# Substitutions in a minibinder against GlcG

The target was protein GlcG from Oceanospirillales.

Target sequence: MKVRHCLTDKDVQSIANAARHFAQQHNWPVAIAIVDDGGHLLNLQRLEDAAPMTVEMATAKARTAALTRRPTQFYEELILGQGRLSFLATPMTGLLEGGLPIYVRDNVIGAIAVSGVSSAQDTQVAQSGIDALEQA

Starting minibinder: SNFMSDKEIKEFLQKALEYILWFKYMLSKTDDPDEMYKLLSEKESFMNMLRETIEELEEEKEEDPGEKERIEFLIKTLEEMIEELEKMNN

Predicted structure:
């Protein structure tokens, strides 16, 4: 059996608090989702004035980032940048930028995603959460 | 020029894609026939808005030859979005 790192409750709280703080400083009404490496929800925040659909979109992006081990920008670029709109026929959701894997060394241990503002701004909020994670 | 910038086109397409992904998600989740009917009606309205946008872009293409390639790209992308939305009807 292999030993793997996983996000602790303390790790999740640090990530969640940093992302929330960053979004609040910019007055960005977003939802923020954090999942484990299996795509299961660990934390969900809907900030003031975030539209209800942002919850579903953030959760979907976080799951996609964790399961595919890729930033969700990869899929947005496939669809809009490379013109591969037939990719929408797959069962995948969370195909917009705003979801990022969380790494320890070379391993994905979870993901964070954000929805509610522009795709680039969603990613900035997500990255601010990752930046707060203490190195194990 | 009067036509959309590259940034404005990208933002428009990102919003359209977000709405398409919302339909995809909600249609896969919904079990209630009344909610399903409302979602499909809203999807049809969105597809009609895209069709009207294409008609406007075809006219703009004739009026602004300097923007022809960018307008054709946008038209093609919207046509493909409509095709994918139609597949969601079953």
């Amino acid at each position: 059996m292999k030993v793997r790192h996983c996000l602790t409750d303390k790790d999740v709280q640090s990530i969640a608090n940093a992302a929330r703080h960053f979004a609040q400083q910019h007055n960005w009404p977003v939802a923020i989702a954090i999942v484990d490496d299996g795509g299961h929800l660990l934390n969900l925040q809907r900030l003031e004035d975030a539209a209800p659909m942002t919850v579903e979109m953030a959760t979907a992006k976080a799951r996609t980032a964790a399961l595919t081990r890729r930033p969700t920008q990869f899929y947005e670029e496939l669809i809009l940048g490379q013109g591969r709109l037939s990719f929408l026929a797959t069962p995948m959701t969370g195909l917009l930028e705003g979801g990022l894997p969380i790494y320890v060394r070379d391993n994905v241990i979870g993901a964070i995603a954000v929805s509610g503002v522009s795709s680039a701004q969603d990613t900035q909020v997500a990255q601010s959460g990752i930046d707060a994670l203490e190195q194990a | 020029s009067n036509f959309m910038s590259d940034k404005e086109i990208k933002e428009f397409l990102q919003k359209a894609l977000e709405y398409i992904l919302w339909f995809k998600y909600m249609l896969s989740k919904t079990d209630d026939p009344d909610e399903m009917y409302k979602l499909l009606s809203e999807k049809e309205s969105f597809m009609n808005m895209l069709r009207e946008t294409i008609e406007e872009l075809e006219e703009e293409k004739e009026e602004d030859p300097g923007e022809k390639e960018r307008i054709e790209f946008l038209i093609k992308t919207l046509e493909e979005m409509i095709e994918e939305l139609e597949k969601m009807n079953n």

All structures and binding effects described here were predicted by computer, not measured.

## L13->Y and E18->I

This variant looked like a far worse binder than the starting design in the predictions. On the binder's first helix, L13 had rested against target L80, and E18 against target M53 and L96. No reliable complex emerged, and the pair alone could not show which substitution was responsible.

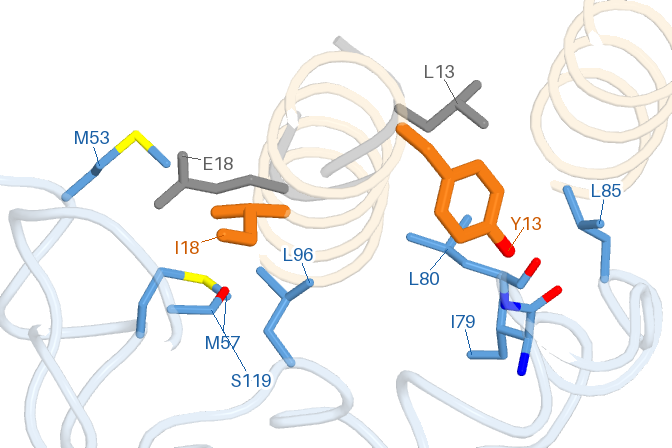
L13->Y and E18->I overlaid on the earlier pose near target M53, L80 and L96, with old side chains gray, new ones orange and target residues blue. Dashes in these pictures mark polar contacts in a single prediction; the text goes by what most predictions agree on, which may be fewer bonds.

## L17->V

In silico, affinity declined relative to the starting design. Binder L17, also on the first helix, had nestled among target I79, L80, L88 and L96. Valine reached only L80 and L96, suggesting that it was too short to fill this hydrophobic patch.

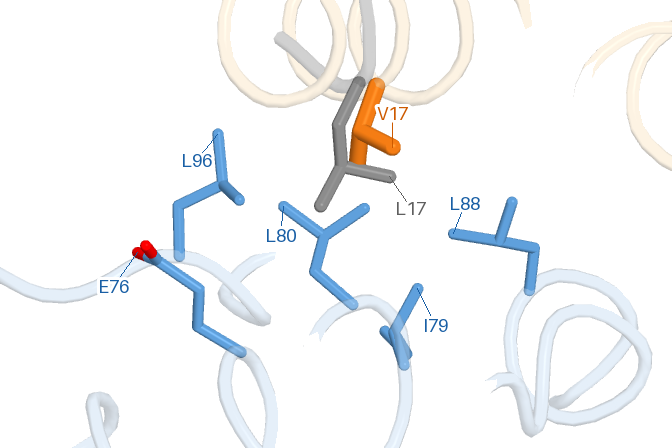
L17->V with target I79, L80, L88 and L96.

## E18->I

With E18->I alone, the binder was predicted to bind far less tightly. Glutamate had lain against target M53 and L96, yet hydrophobic isoleucine gave no dependable pose. The site may need an unbranched stem or a polar tip.

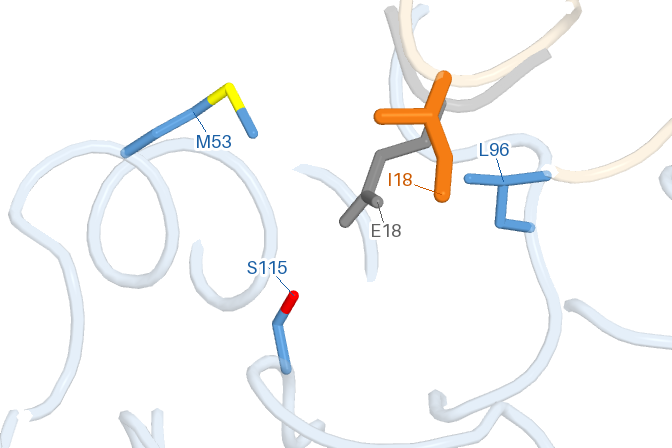
E18->I with target M53, L96 and S115.

## L13->I

The computed result for L13->I was a large loss of binding. Leucine's contact with target L80 gave way to an uncertain pose. Since isoleucine is equally large and hydrophobic, shape probably mattered: it branches closer to the backbone and suits a helix less well.

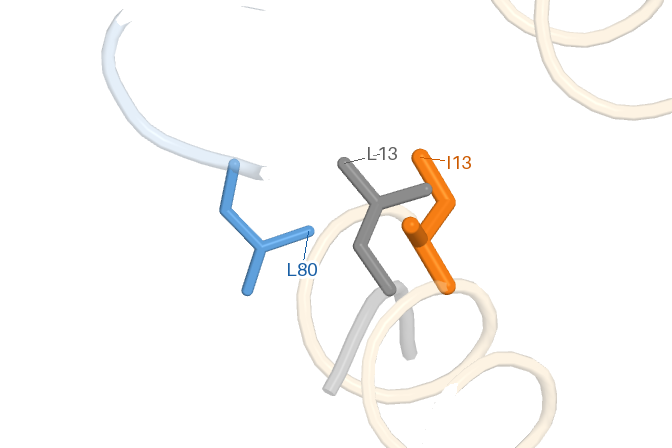
L13->I beside target L80.

## K24->F

The predicted verdict on K24->F was greatly reduced binding. From the first helix, binder K24 had hydrogen-bonded to the backbone of target L88, T90 and M92. Phenylalanine cannot donate such bonds, a likely reason that no convincing complex formed.

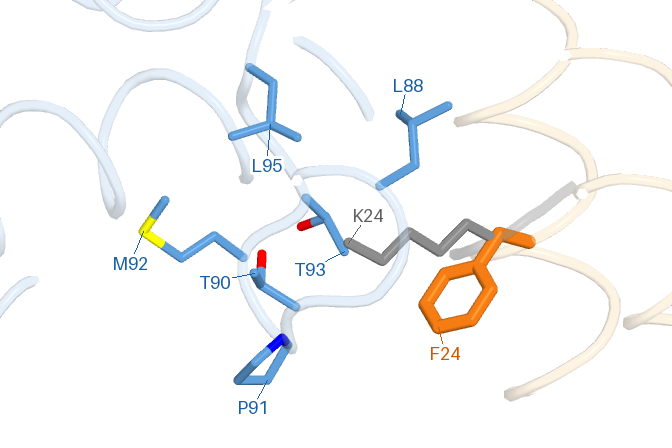
K24->F with target L88, T90 and M92.

## Q14->E and K24->L

This variant looked like a much weaker binder in the model, and its placement was unresolved. Binder Q14, on the first helix, had touched and hydrogen-bonded to target E76; glutamate brought a like charge there. Leucine removed the amine that had bonded to the target's backbone. Either could have contributed.

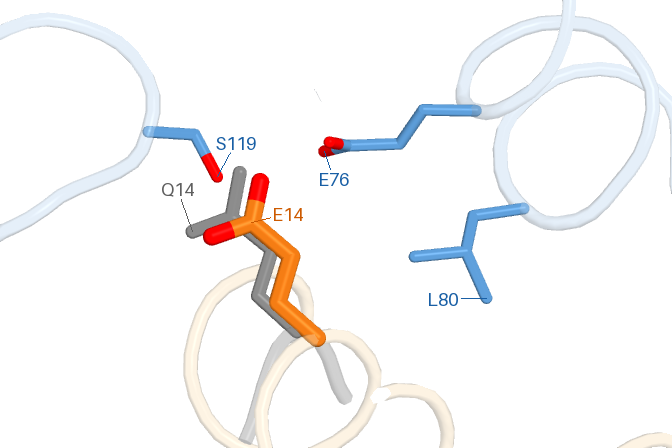
Q14->E with target E76, L80 and S119.

## L17->M and E84->Q

In silico, affinity was on par with the starting design, which remained the best design so far. Flexible, hydrophobic M17 kept leucine's partners and added target L95. On the binder's third helix, Q84 lay against target L85 and L88 as glutamate had, suggesting that the charge was dispensable. Binder K24 also gained contact with target P91, but the added packing brought no net benefit.

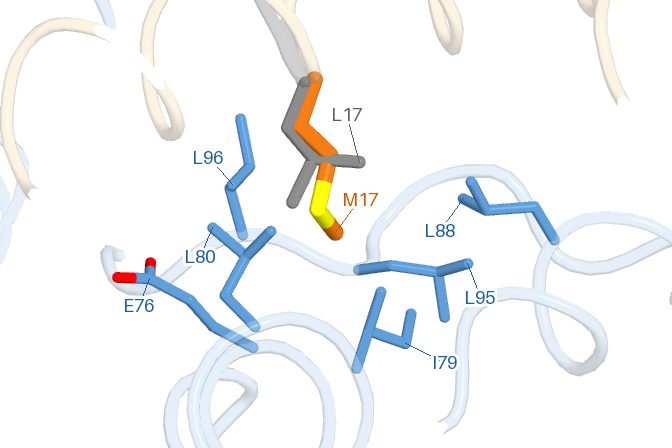
L17->M with target I79, L80, L88, L95 and L96.

## K24->E

With K24->E, the binder was predicted to hold the target far more weakly. No trustworthy pose replaced the one in which lysine bonded to target L88, T90 and M92. Backbone carbonyl oxygens favor a positive hydrogen-bond donor, and a carboxylate would probably repel them.

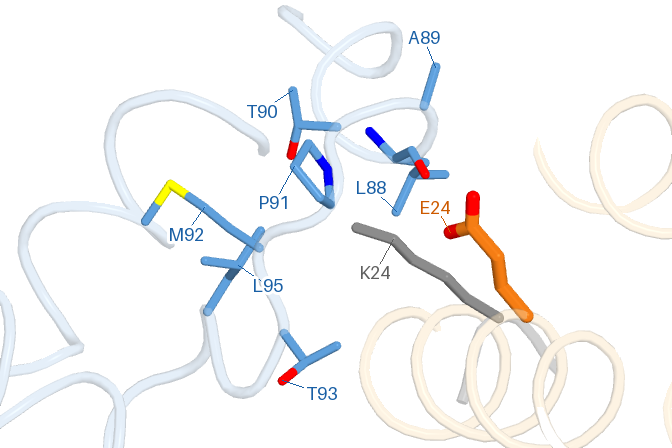
K24->E with target L88 and the loop residues T90 to T93.

## K24->S

For K24->S, the modelled result was a steep loss of binding. The complex again could not be placed with confidence. Serine can donate a hydrogen bond, but it presumably lacked the reach and charge to engage the target's backbone as lysine had.

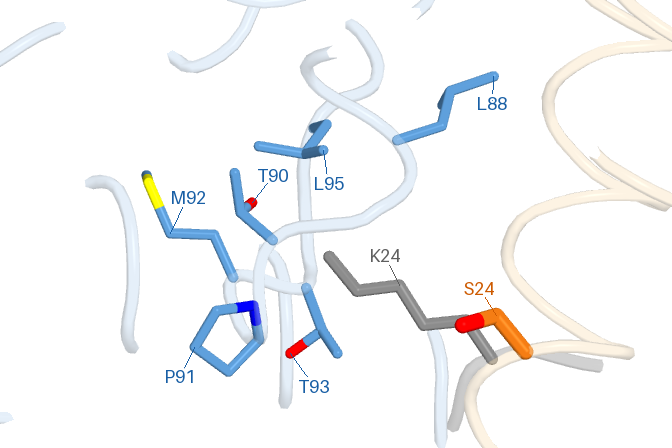
K24->S with target L88, T90 and M92.

## T77->K

The computed verdict on T77->K was reduced binding. On the binder's third helix, both threonine and lysine touched target L85, so the contacts did not explain the decline. A long, charged side chain may have suited this hydrophobic neighbor less well.

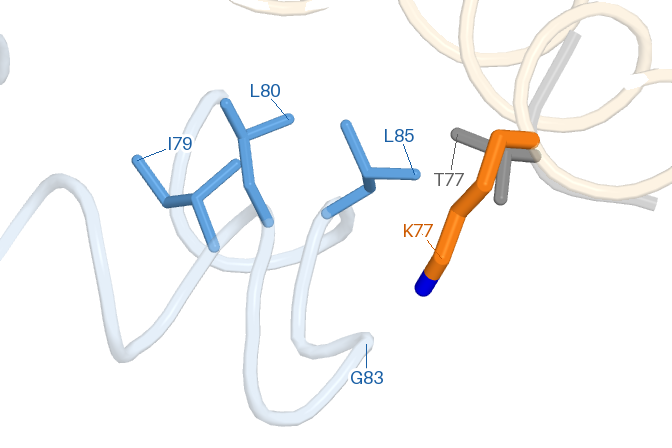
T77->K with target L80, G83 and L85.

## E80->I

The E80->I variant looked like a poorer binder in the predictions. Isoleucine kept glutamate's contact with target L85, but binder E84, a turn further along the third helix, lost its own. Elsewhere, binder M26 gained contact with target E56. The branched side chain may have disturbed the fit around L85.

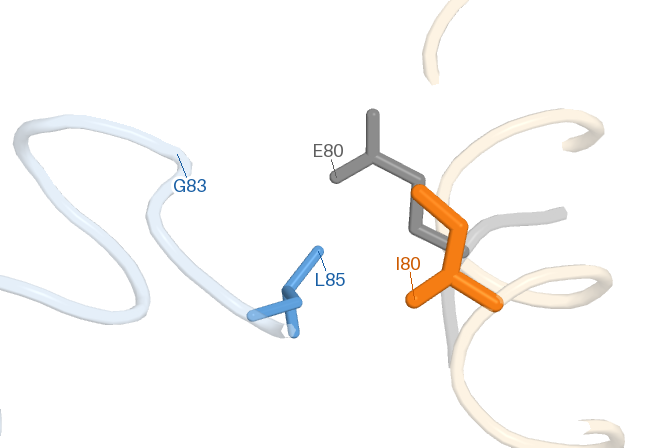
E80->I with target G83 and L85.

## L21->F

In silico, affinity fell below that of the starting design. Binder L21, on the first helix, had sat against target L88, L95 and L96. Phenylalanine kept these and added M57, I79 and T93, but binder M81 and E84 lost touch with target L85. The larger ring may have gained local contacts by levering the third helix away.

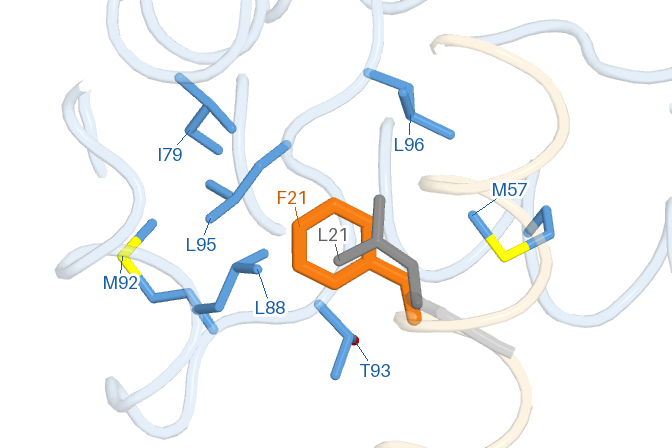
L21->F with target M57, I79, L88, T93, L95 and L96.

## L21->A and K24->E

With these substitutions, the binder was predicted to bind much less tightly. Alanine removed most of the side chain that had met target L88, L95 and L96, glutamate displaced the backbone-binding lysine, and no credible pose resulted. K24->E had done similar damage alone, so alanine's effect could not be judged.

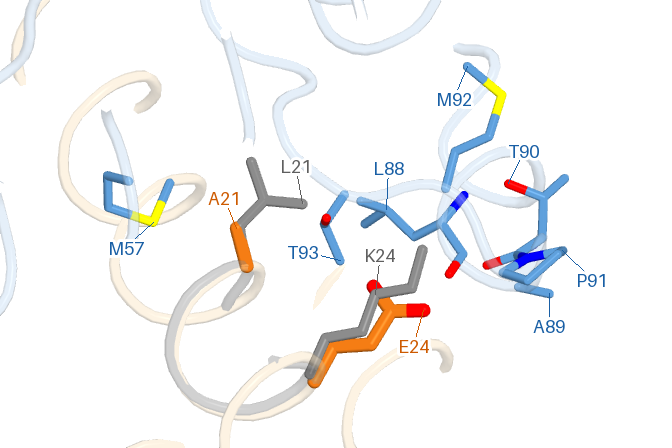
L21->A and K24->E overlaid on the earlier pose near target M57, L88, T90 and M92.

## E80->I and E84->Y

The computed result for this pair was a loss of binding. Binder I80 still touched target L85. Y84 kept contact with target L88 and hydrogen-bonded to its backbone, but lacked glutamate's contact with L85. The new bond evidently did not make up for E80->I, which had been unfavorable alone.

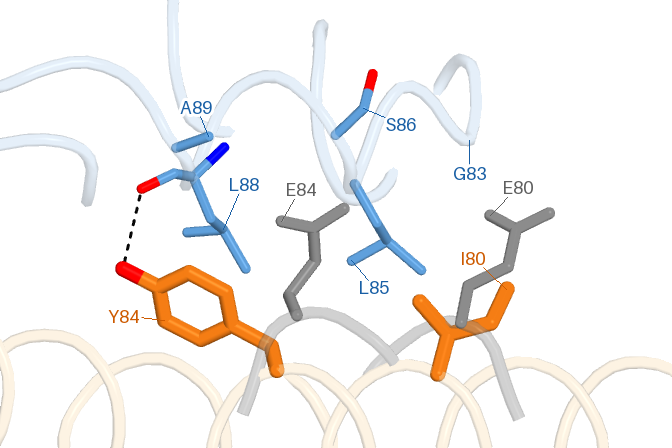
E80->I and E84->Y with target L85 and L88.

## L17->R and E84->Y

The predicted verdict was sharply reduced binding, and no dependable complex was found. Arginine put a charge where leucine had met target I79, L80, L88 and L96, while tyrosine replaced the glutamate beside target L85 and L88. Burying that charge was the likelier problem, since Y84 had allowed a pose in the previous variant, though neither substitution was tested alone.

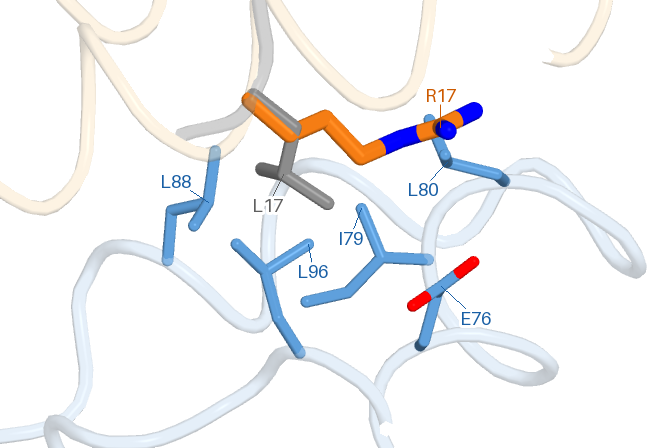
L17->R overlaid on the earlier pose near target I79, L80, L88 and L96.

## K10->R and Q14->E

This variant looked like a better binder in the predictions and became the best design so far, with both substitutions carried forward. Binder K10, on the first helix, had made no lasting target contact. R10 formed salt bridges with target E76 and E77 and lay against L80.

Binder E14 still touched target E76 but traded its hydrogen bond there for one to S119, and sat near the like charges of target E76 and E97. Arginine's broad, positive tip may have offset that repulsion, but the two contributions were not separated.

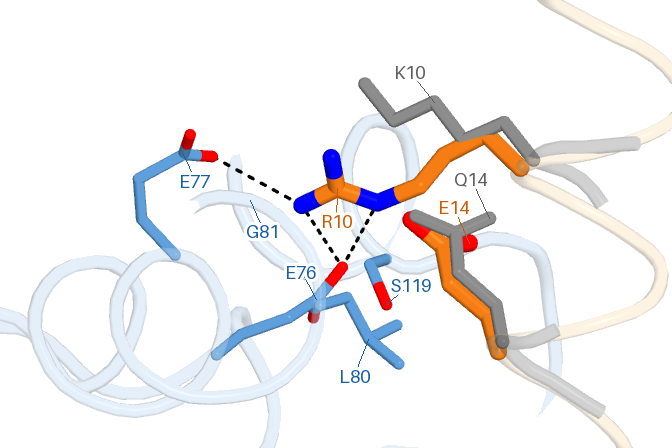
K10->R and Q14->E with target E76, E77, L80 and S119.

## Y25->L

In silico, affinity improved over the best design so far, and Y25->L was kept as well. Binder Y25, on the first helix, had touched and hydrogen-bonded to target E56. Leucine gave up that bond but packed against both E56 and target T93.

Nearby, binder M26 gained contact with target E56 and binder K29 formed a salt bridge with it, while binder K24 lost its bond to the backbone of target L88. The smaller side chain may have let the helix settle closer and freed E56 for a charged partner.

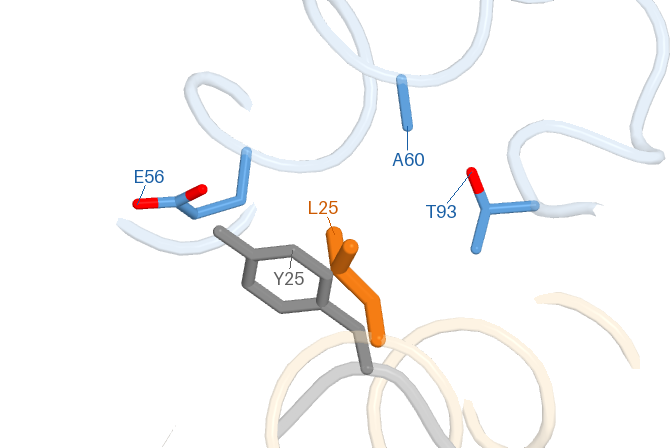
Y25->L with target E56, A60 and T93.

## What GlcG wants from a binder

The best design overall combined K10->R, Q14->E and Y25->L. It had a confidently modelled interface and was predicted to bind far better than the starting design.

Final sequence: SNFMSDKEIREFLEKALEYILWFKLMLSKTDDPDEMYKLLSEKESFMNMLRETIEELEEEKEEDPGEKERIEFLIKTLEEMIEELEKMNN

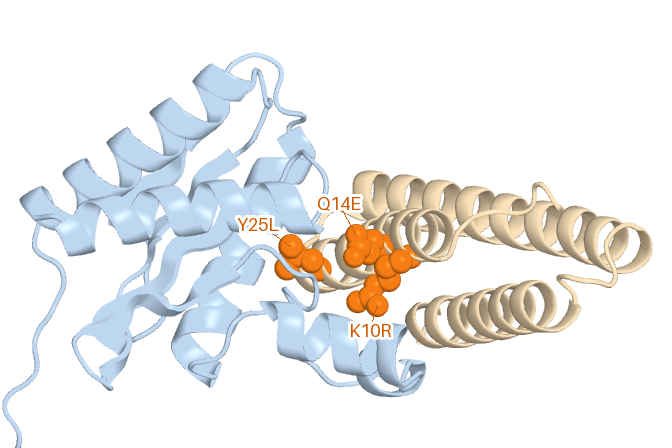
The final complex, with the target pale blue, the binder pale orange and the substituted side chains as orange spheres.

The predictions favored a first helix that presented well-fitted aliphatic side chains to target I79, L80, L88, L95 and L96. That meant leucine at binder positions 13 and 21, and leucine or possibly methionine at 17. Leucine at 25 suited target E56 and T93.

Around this core, the predictions favored specific polar partners. Binder K24 bonded to the backbone of target T90 and M92, and every variant replacing it fared far worse. Binder E18 lay against target M53 and L96 and, in the final model, hydrogen-bonded to S115. Positive side chains met the target's acids: binder R10, introduced alongside E14, paired with E76 and E77, and binder K29 with E56. On the third helix, T77, E80, M81 and E84 gathered around target L85, with glutamine apparently tolerated at 84.

The predictions argued against isoleucine at binder positions 13, 18 and 80, valine or probably a charge at 17, phenylalanine at 21 and lysine at 77. Added hydrophobicity or extra contacts did not in themselves improve modelled binding, particularly when the third helix lost some of its hold on target L85.